# Designing a nanobody against a DUF1566 domain-containing protein

Target, a DUF1566 domain-containing protein from Gammaproteobacteria: MKYIITTLILFTNFTLAQQICTTEAEIPSTTPDSRFTDNGDGTISDNGTGLMWQKCQLGLSGSSCNIGSATDHTWQQALDEAEQSSIAGYNDWRLPNHKELLSIVEHRCYNPSINTTYFPNTSNWLFWSSSSDAYYPNSTWYVIFDGGFSYSNLRSYYRHVRLVRFGQ

Starting nanobody, numbered sequentially along the chain: QVQLQESGGGLVQAGGSLRLSCAASGYTYYTRLYGWYRQAPGKEREFVAAIDRVGITYYADSVKGRFTISRDNAKNTVYLQMNSLKPEDTAVYYCAALSYLGGLKLYWGQGTQVTVSS

The predicted pose of the binder on its target:
């Protein structure tokens, strides 16, 4: 009886995670490029809502958000990070509320469900909002950016963060 | 996995109004958007309006200011209020649901005829 030690070499043609979108003919973009201005200072102005976002999620930096690693935060740590952030010289960064966070979901796309031209290298992960769950008061809403869905859970769990401020 | 049933179509004079309803059933948990599309004779199906789970709305330019999409979460029903109707609005109107379950997929209703006479 021959024992062949087979090294499992997984040959997959397209195992890389890539954003997948419907066509514009099927559903128009809910976050079209024309809505945003890249200010070139680490901020994105959203002309549709009057908000200004940090271009990179917390832990990432650079013009393509490809420097560093996405960081995990409890809800309290996310609030503390907002208070301490001085990106582009602003001191009024905050955690987005639930509706604000949903306003940057690109509904025709997933993996991630965001406009990656203006929010590059956004993780397919759970992002905190500042909105407490009125039904479960120890829980806070978050959005998962693989599919753009909302959930709530305990504030002690670790999530990703994108910060926002009111724009001009 | 999402079933959609439209109602409320019919014949109406130009300048008139209609309200379409779309009852959603099945596994709707992963539905991101409900929307309305229309297809006029000899034309491709086109987007009209959409609404997400928290009530953010989107409209085609051709219907802004005249049409209003809304939803009643308790009834799992989406509405299209169509005011100031024009003969150019004549089409079969389809309810659609954009769902993320094993990928993005549009689910369609059977359609309801809207005819606007001059």
């Amino acid at each position: 009886m021959k024992y062949i030690i087979t090294t499992l070499i997984l040959f997959t043609n397209f195992t890389l995670a890539q954003q997948i979108c419907t066509t514009e003919a099927e559903i128009p973009s809910t976050t079209p490029d024309s809505r945003f201005t890249d200010n070139g200072d680490g901020t994105i102005s959203d002309n549709g809502t009057g908000l200004m976002w940090q271009k990179c999620q917390l832990g990432l930096s650079g013009s393509s958000c490809n420097i560093g690693s996405a960081t995990d935060h409890t809800w309290q740590q996310a609030l503390d990070e907002a208070e301490q952030s001085s990106i582009a010289g602003y001191n009024d960064w905050r955690l987005p509320n639930h509706k604000e966070l949903l306003s940057i979901v690109e509904h025709r796309c997933y993996n991630p469900s965001i406009n990656t031209t203006y929010f590059p290298n956004t993780s397919n992960w759970l992002f905190w909002s500042s909105s407490s769950d009125a039904y479960y008061p120890n829980s806070t809403w978050y959005v998962i950016f693989d599919g753009g869905f909302s959930y709530s859970n305990l504030r002690s769990y670790y999530r990703h963060v994108r910060l926002v401020r009111f724009g001009q | 996995q999402v079933q959609l049933q439209e109602s409320g179509g019919g014949l109406v004079q130009a300048g008139g109004s209609l309200r379409l309803s779309c009852a959603a059933s099945g596994y709707t948990y992963y539905t991101r958007l409900y929307g309305w599309y229309r297809q006029a004779p000899g034309k491709e199906r086109e987007f009209v309006a959409a609404i997400d789970r928290v009530g953010i709305t989107y409209y085609a330019d051709s219907v802004k200011g005249r049409f209003t999409i809304s939803r009643d979460n308790a009834k799992n029903t989406v509405y299209l209020q169509m005011n100031s109707l024009k003969p150019e609005d004549t089409a079969v109107y389809y309810c659609a649901a954009l769902s993320y379950l094993g990928g993005l997929k549009l689910y369609w209703g059977q359609g309801t005829q809207v005819t606007v006479s001059s």

All structures and outcomes here are computed predictions, and none is a measurement of binding.

## Trial 1: Leu104Val

Is predicted binding tighter or looser after Leu104Val?

Result: Looser than for the reference, the best design so far, which here is the starting nanobody. In the binder's CDR3, Leu104 rests against the target's Thr22, Arg108, Cys109 and Tyr110. The shorter, β-branched valine yields no reliable pose, so the cause is uncertain. Leucine stays.

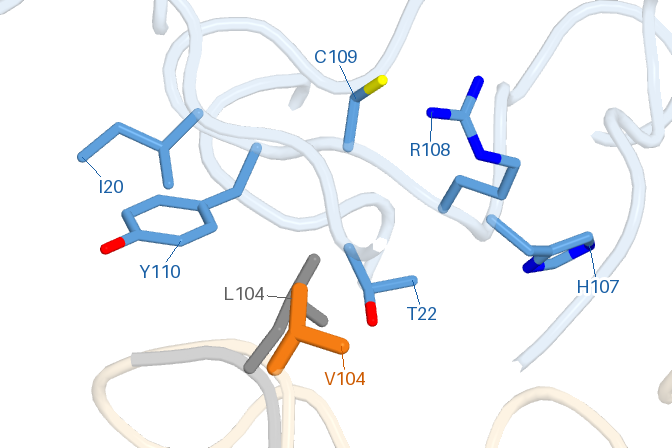
Leu104Val near the target's Thr22, Arg108, Cys109 and Tyr110, with the old side chain gray, the new one orange and target residues blue. The close-ups each come from a single predicted structure, whose polar contacts are dashed; the text follows the consensus of the predictions, so the two can differ.

## Trial 2: Tyr30Trp

Would Tyr30Trp be expected to disrupt binding?

Result: No, predicted binding looks undisturbed. Either aromatic side chain at this CDR1 position lies against the target's Phe149, and the larger indole finds no new partner. The reference keeps tyrosine.

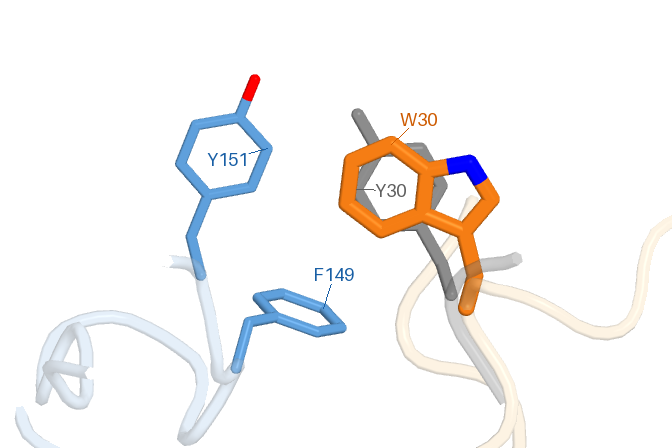
Tyr30Trp beside the target's Phe149 and Tyr151.

## Trial 3: Leu106Asn

What is the expected binding outcome of Leu106Asn?

Result: Probably diminished binding. Leu106 in CDR3 only grazes the target's Glu26, and the polar asparagine variant cannot be placed with confidence. So light a contact does not explain the loss. The change is dropped.

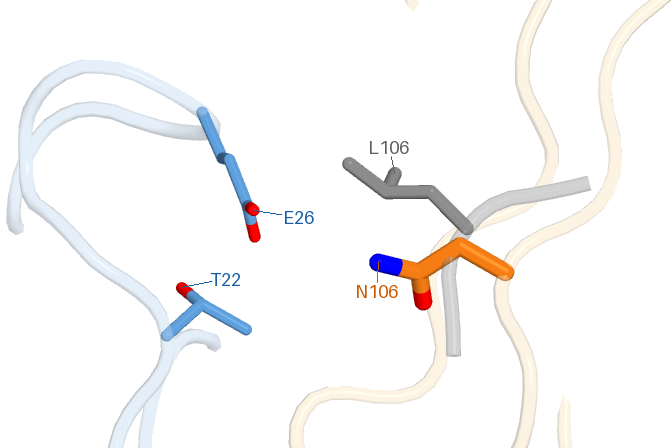
Leu106Asn, laid onto the reference pose, near the target's Thr22 and Glu26.

## Trial 4: Tyr100Arg

What is the expected affinity change for Tyr100Arg?

Result: A predicted decrease. The ring of Tyr100 in CDR3 sits against the target's Tyr110, Gly147 and Phe149. A flexible, charged arginine may suit this aromatic patch poorly, though the variant has no dependable pose to confirm it. Tyrosine remains.

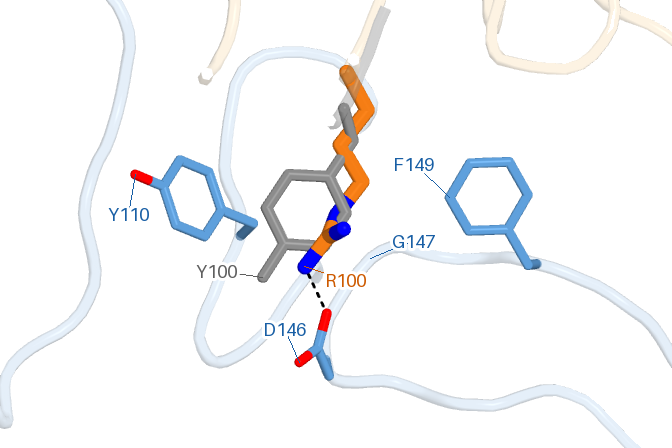
Tyr100Arg among the target's Tyr110, Asp146, Gly147 and Phe149.

## Trial 5: Arg32Lys

Does the Arg32Lys variant lose or gain predicted affinity relative to the reference?

Result: It gains a great deal in the prediction. Arg32 in CDR1 hydrogen-bonds to the target backbone at His107, Cys109 and Gly147, and leans on His107, Gly147 and Phe149. Lysine keeps the Gly147 bond and the packing with His107 and Phe149, while the binder's Ile56 newly reaches the target's Leu102.

Since hydrogen bonds are lost, the benefit may come from a slimmer cation letting the binder settle more comfortably. This variant becomes the reference.

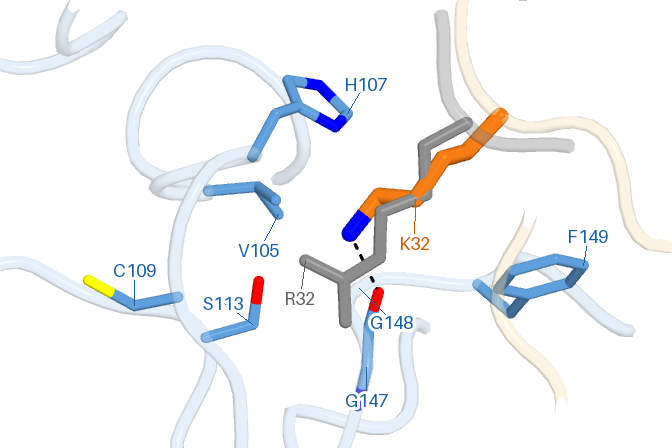
Arg32Lys with the target's His107, Cys109, Gly147 and Phe149.

## Trial 6: Tyr29Phe + Gly55Asp

In what direction, if any, would Tyr29Phe + Gly55Asp move predicted binding?

Result: Upward. Tyr29 in CDR1 touches the target's Tyr151, and phenylalanine, lacking the hydroxyl, touches Phe149 as well. Position 55 in CDR2 makes no lasting contact as glycine or aspartate. The binder's Lys32 gains a hydrogen bond to the target's His107, although it and the binder's Tyr100 both lose Phe149. Neither change can be credited alone, and both enter the reference.

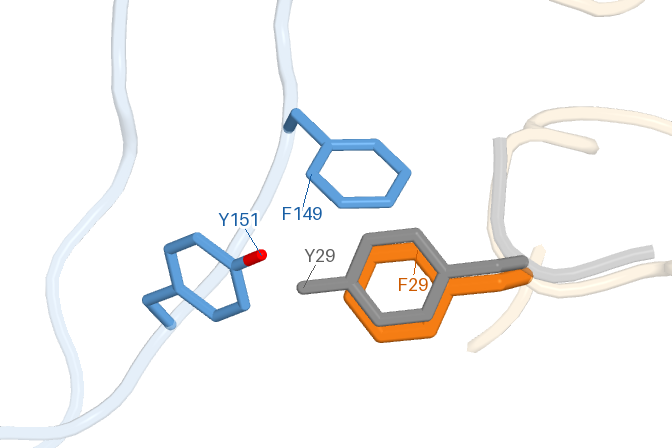
Tyr29Phe against the target's Phe149 and Tyr151.

## Trial 7: Asp52Asn

Does the model give tighter or looser binding after Asp52Asn?

Result: Looser. Asp52 in CDR2 just brushes the target's His107, and asparagine brushes both His107 and Leu102. The binder's Lys32, however, loses its hydrogen bond to His107. The aspartate's negative charge may help hold that lysine in place. Aspartate stays.

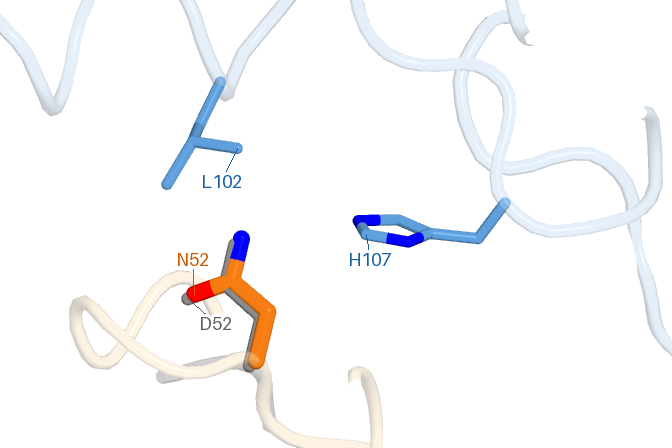
Asp52Asn near the target's Leu102 and His107.

## Trial 8: Leu104Tyr

Would Leu104Tyr disrupt binding in the model?

Result: Yes, predicted binding is badly disrupted. Tyrosine retains leucine's contacts with the target's Thr22, Arg108, Cys109 and Tyr110, adds His107, and hydrogen-bonds to the backbone of His107 and Cys109. These richer contacts do not explain the loss. Possibly the bulky ring intrudes on a stretch of target that the binder's Lys32 also uses. The change is dropped.

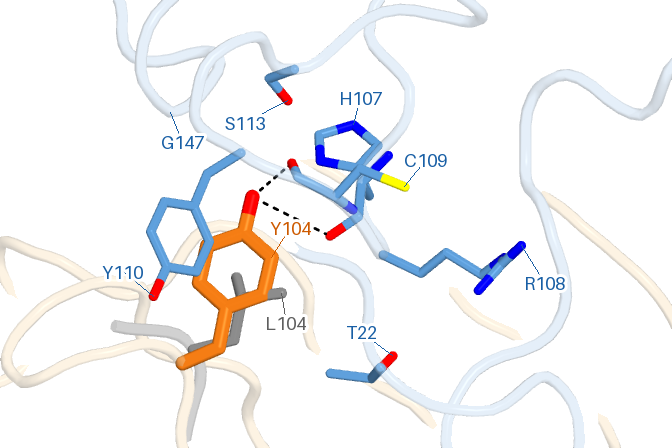
Leu104Tyr beside the target's Thr22, His107, Arg108, Cys109 and Tyr110.

## Trial 9: Lys32Gln

What binding outcome is expected of Lys32Gln?

Result: Probably much diminished binding. The binder's Lys32 hydrogen-bonds to the target's His107 and the Gly147 backbone, whereas neutral glutamine gives no trustworthy pose. Taken with the arginine comparison, this suggests that the site prefers a positive charge on a slender chain. Lysine stays.

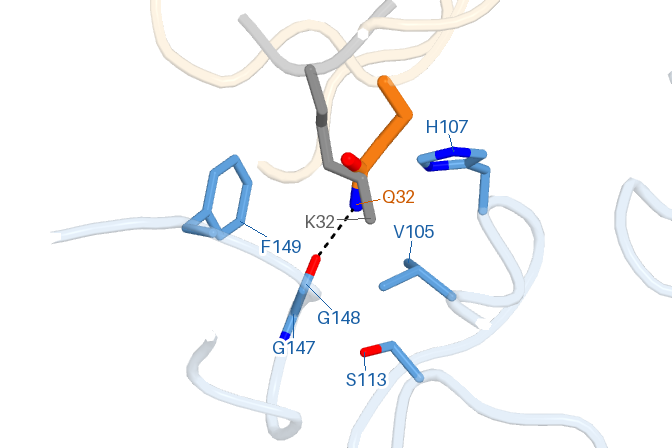
Lys32Gln near the target's His107, Gly147 and Phe149.

## Trial 10: Arg53Ile

How is affinity expected to change with Arg53Ile?

Result: A predicted increase. Arg53 in CDR2 only skims the target's Phe149 and Ser150, while isoleucine settles against Leu102 in a target helix. The target's Phe149 also regains contact with the binder's Tyr100 and loses it with Phe29. Trading a little-used charge for hydrophobic packing plausibly accounts for the gain. Ile53 joins the reference.

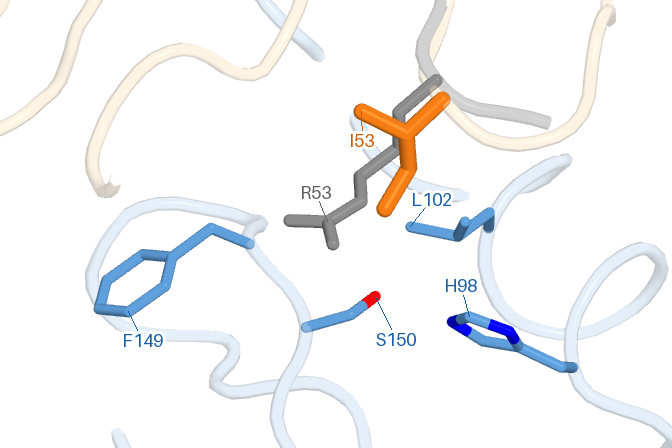
Arg53Ile with the target's His98, Leu102, Phe149 and Ser150.

## Trial 11: Tyr100Asn + Leu104Met

Is Tyr100Asn + Leu104Met predicted to lose or gain affinity against the reference?

Result: It loses heavily in the prediction. The binder's Tyr100 now spans the target's Tyr110, Asp146, Gly147 and Phe149, with a hydrogen bond to Asp146. The small asparagine keeps only Phe149. Methionine preserves leucine's contacts with the target's Arg108, Cys109 and Tyr110.

Elsewhere, the binder's Lys32 and Leu106 pick up the target's Phe149 and Glu26, respectively. The missing ring is the likelier culprit, but this trial cannot separate the changes. Neither is kept.

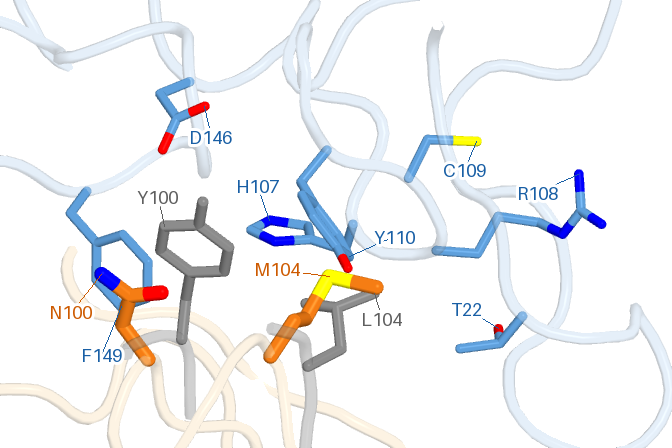
Tyr100Asn + Leu104Met with the target's Arg108, Cys109, Tyr110, Asp146 and Phe149.

## Trial 12: Gly103Asp + Leu106Pro

Which way, if any, would Gly103Asp + Leu106Pro move computed binding?

Result: Sharply downward. In CDR3, Gly103 grazes the target's Tyr110 and Leu106 rests on its Ile27, and neither replacement holds a steady contact. The binder's Tyr100 also loses Tyr110, while its Leu104 gains the target's Cys21 and Thr22, and its Phe29 regains Phe149. Removing a flexible glycine and adding a rigid proline could reshape the loop, though either might be responsible. Both are dropped.

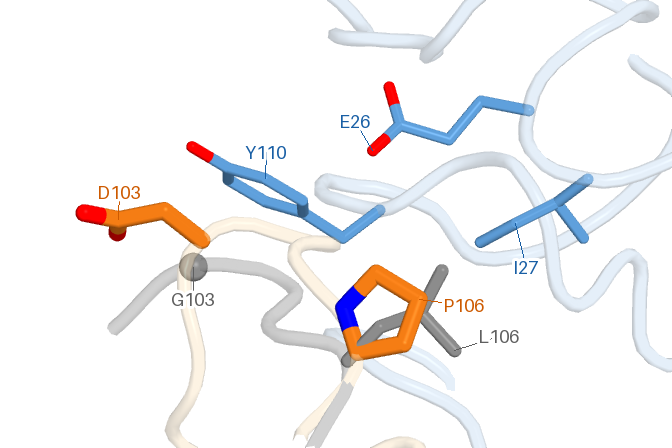
Gly103Asp + Leu106Pro near the target's Glu26, Ile27 and Tyr110.

## Trial 13: Ile56Tyr

Should binding be tighter or looser after Ile56Tyr?

Result: Much looser, as predicted by the model. Ile56 in CDR2 fits against Lys99, Leu102 and Ser103 on the target helix. Tyrosine keeps Lys99 and Ser103 but misses Leu102, suggesting that a long, flat ring matches this surface less well than a compact aliphatic group. Isoleucine remains.

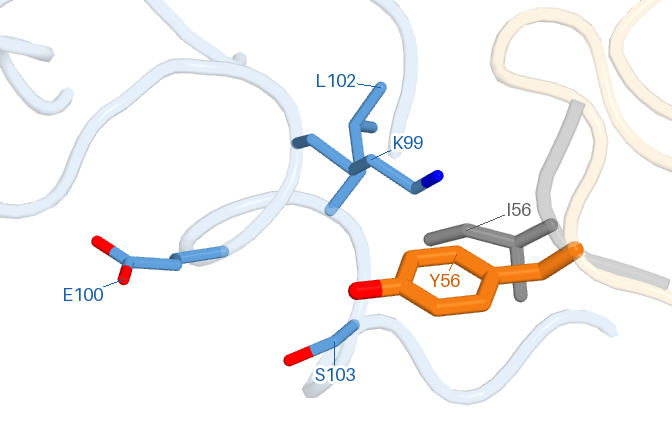
Ile56Tyr against the target's Lys99, Leu102 and Ser103.

## Trial 14: Leu104Met

Would Leu104Met alone be expected to disrupt binding?

Result: Yes, predicted binding weakens. Methionine holds on to the target's Arg108 and Tyr110 but loses leucine's contact with Cys109, while the binder's Leu106 gains the target's Glu26. These modest shifts offer no firm explanation. The loss is smaller than in trial 11, implying that Tyr100Asn adds harm of its own there. Leucine stays.

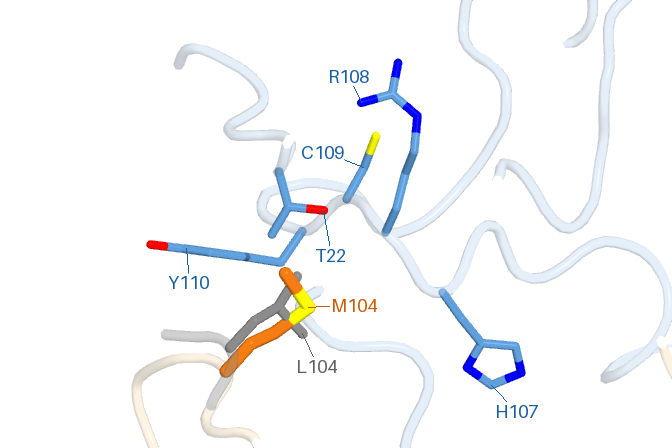
Leu104Met beside the target's Arg108, Cys109 and Tyr110.

## Trial 15: Ile53Val + Tyr100His

What is the expected outcome for binding with Ile53Val + Tyr100His?

Result: Probably diminished binding. Valine, a carbon smaller than the binder's Ile53, hardly reaches the target's Leu102. Histidine keeps tyrosine's hydrogen bond to the target's Asp146 and its packing with Tyr110, Gly147 and Phe149, but no longer packs against Asp146. The binder's Leu106 again gains the target's Glu26. Either smaller side chain could underlie the loss, and neither is carried forward.

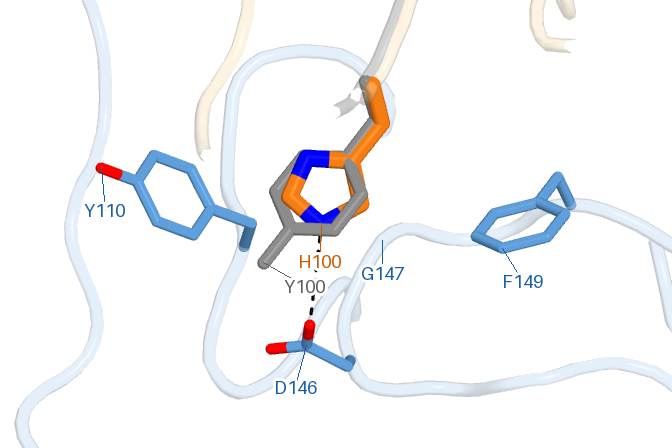
Tyr100His among the target's Tyr110, Asp146, Gly147 and Phe149.

## Trial 16: Leu104Ser

What affinity change is expected for Leu104Ser?

Result: None to speak of in the prediction. Serine gives up leucine's packing with the target's Arg108, Cys109 and Tyr110, and merely brushes His107, Tyr110 and Gly147. The binder's Tyr100 loses Tyr110, and its Phe29 gains the target's Phe149. The contacts do not explain why serine is tolerated when valine and methionine are not, but leucine's packing appears dispensable. The reference is unchanged.

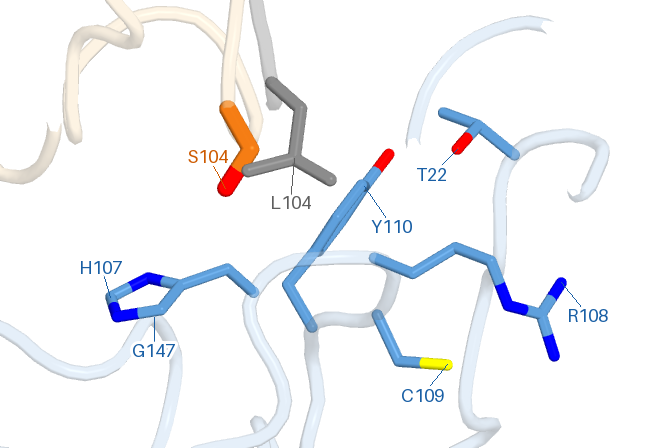
Leu104Ser near the target's His107, Arg108, Cys109, Tyr110 and Gly147.

## The final design

The best design is the reference from trial 10, carrying Tyr29Phe + Arg32Lys + Arg53Ile + Gly55Asp. It is predicted to bind far better than the starting nanobody, with a confidently modelled interface.

Final sequence: QVQLQESGGGLVQAGGSLRLSCAASGYTFYTKLYGWYRQAPGKEREFVAAIDIVDITYYADSVKGRFTISRDNAKNTVYLQMNSLKPEDTAVYYCAALSYLGGLKLYWGQGTQVTVSS

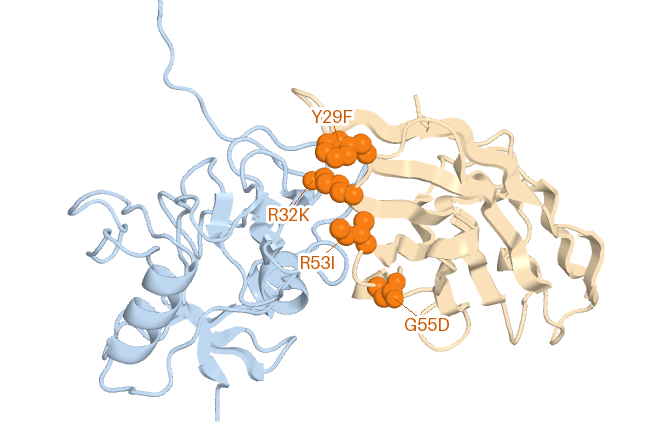
The final complex, with the target pale blue, the binder pale orange and side chains that differ from the start as orange spheres.

## What this target wants from a binder

The predictions favor lysine at binder position 32, bonding to the target's His107 and Gly147 backbone, with the binder's Asp52 retained. They favor isoleucines at binder positions 53 and 56 against the target's Leu102. The target's aromatic surface suits rings on the binder: Phe29 on Tyr151, tyrosine or tryptophan at 30 on Phe149, and Tyr100 across Tyr110, Gly147 and Phe149, bonded to Asp146.

The binder's Leu33, Tyr37, Phe47, Val54, Tyr58 and Leu98 also contact the target, but their preferences are untested. Binder position 104 accepts leucine or serine, and Leu106, on the target's Ile27, is best left alone.

In the binder, the predictions argue against arginine or glutamine at 32, asparagine at 52 or 106, tyrosine at 56, replacing Tyr100, and valine, methionine or especially tyrosine at 104. They also disfavor Gly103Asp + Leu106Pro. Extra hydrogen bonds are no guarantee: Arg32 and Tyr104 each make more than the residue that the predictions prefer.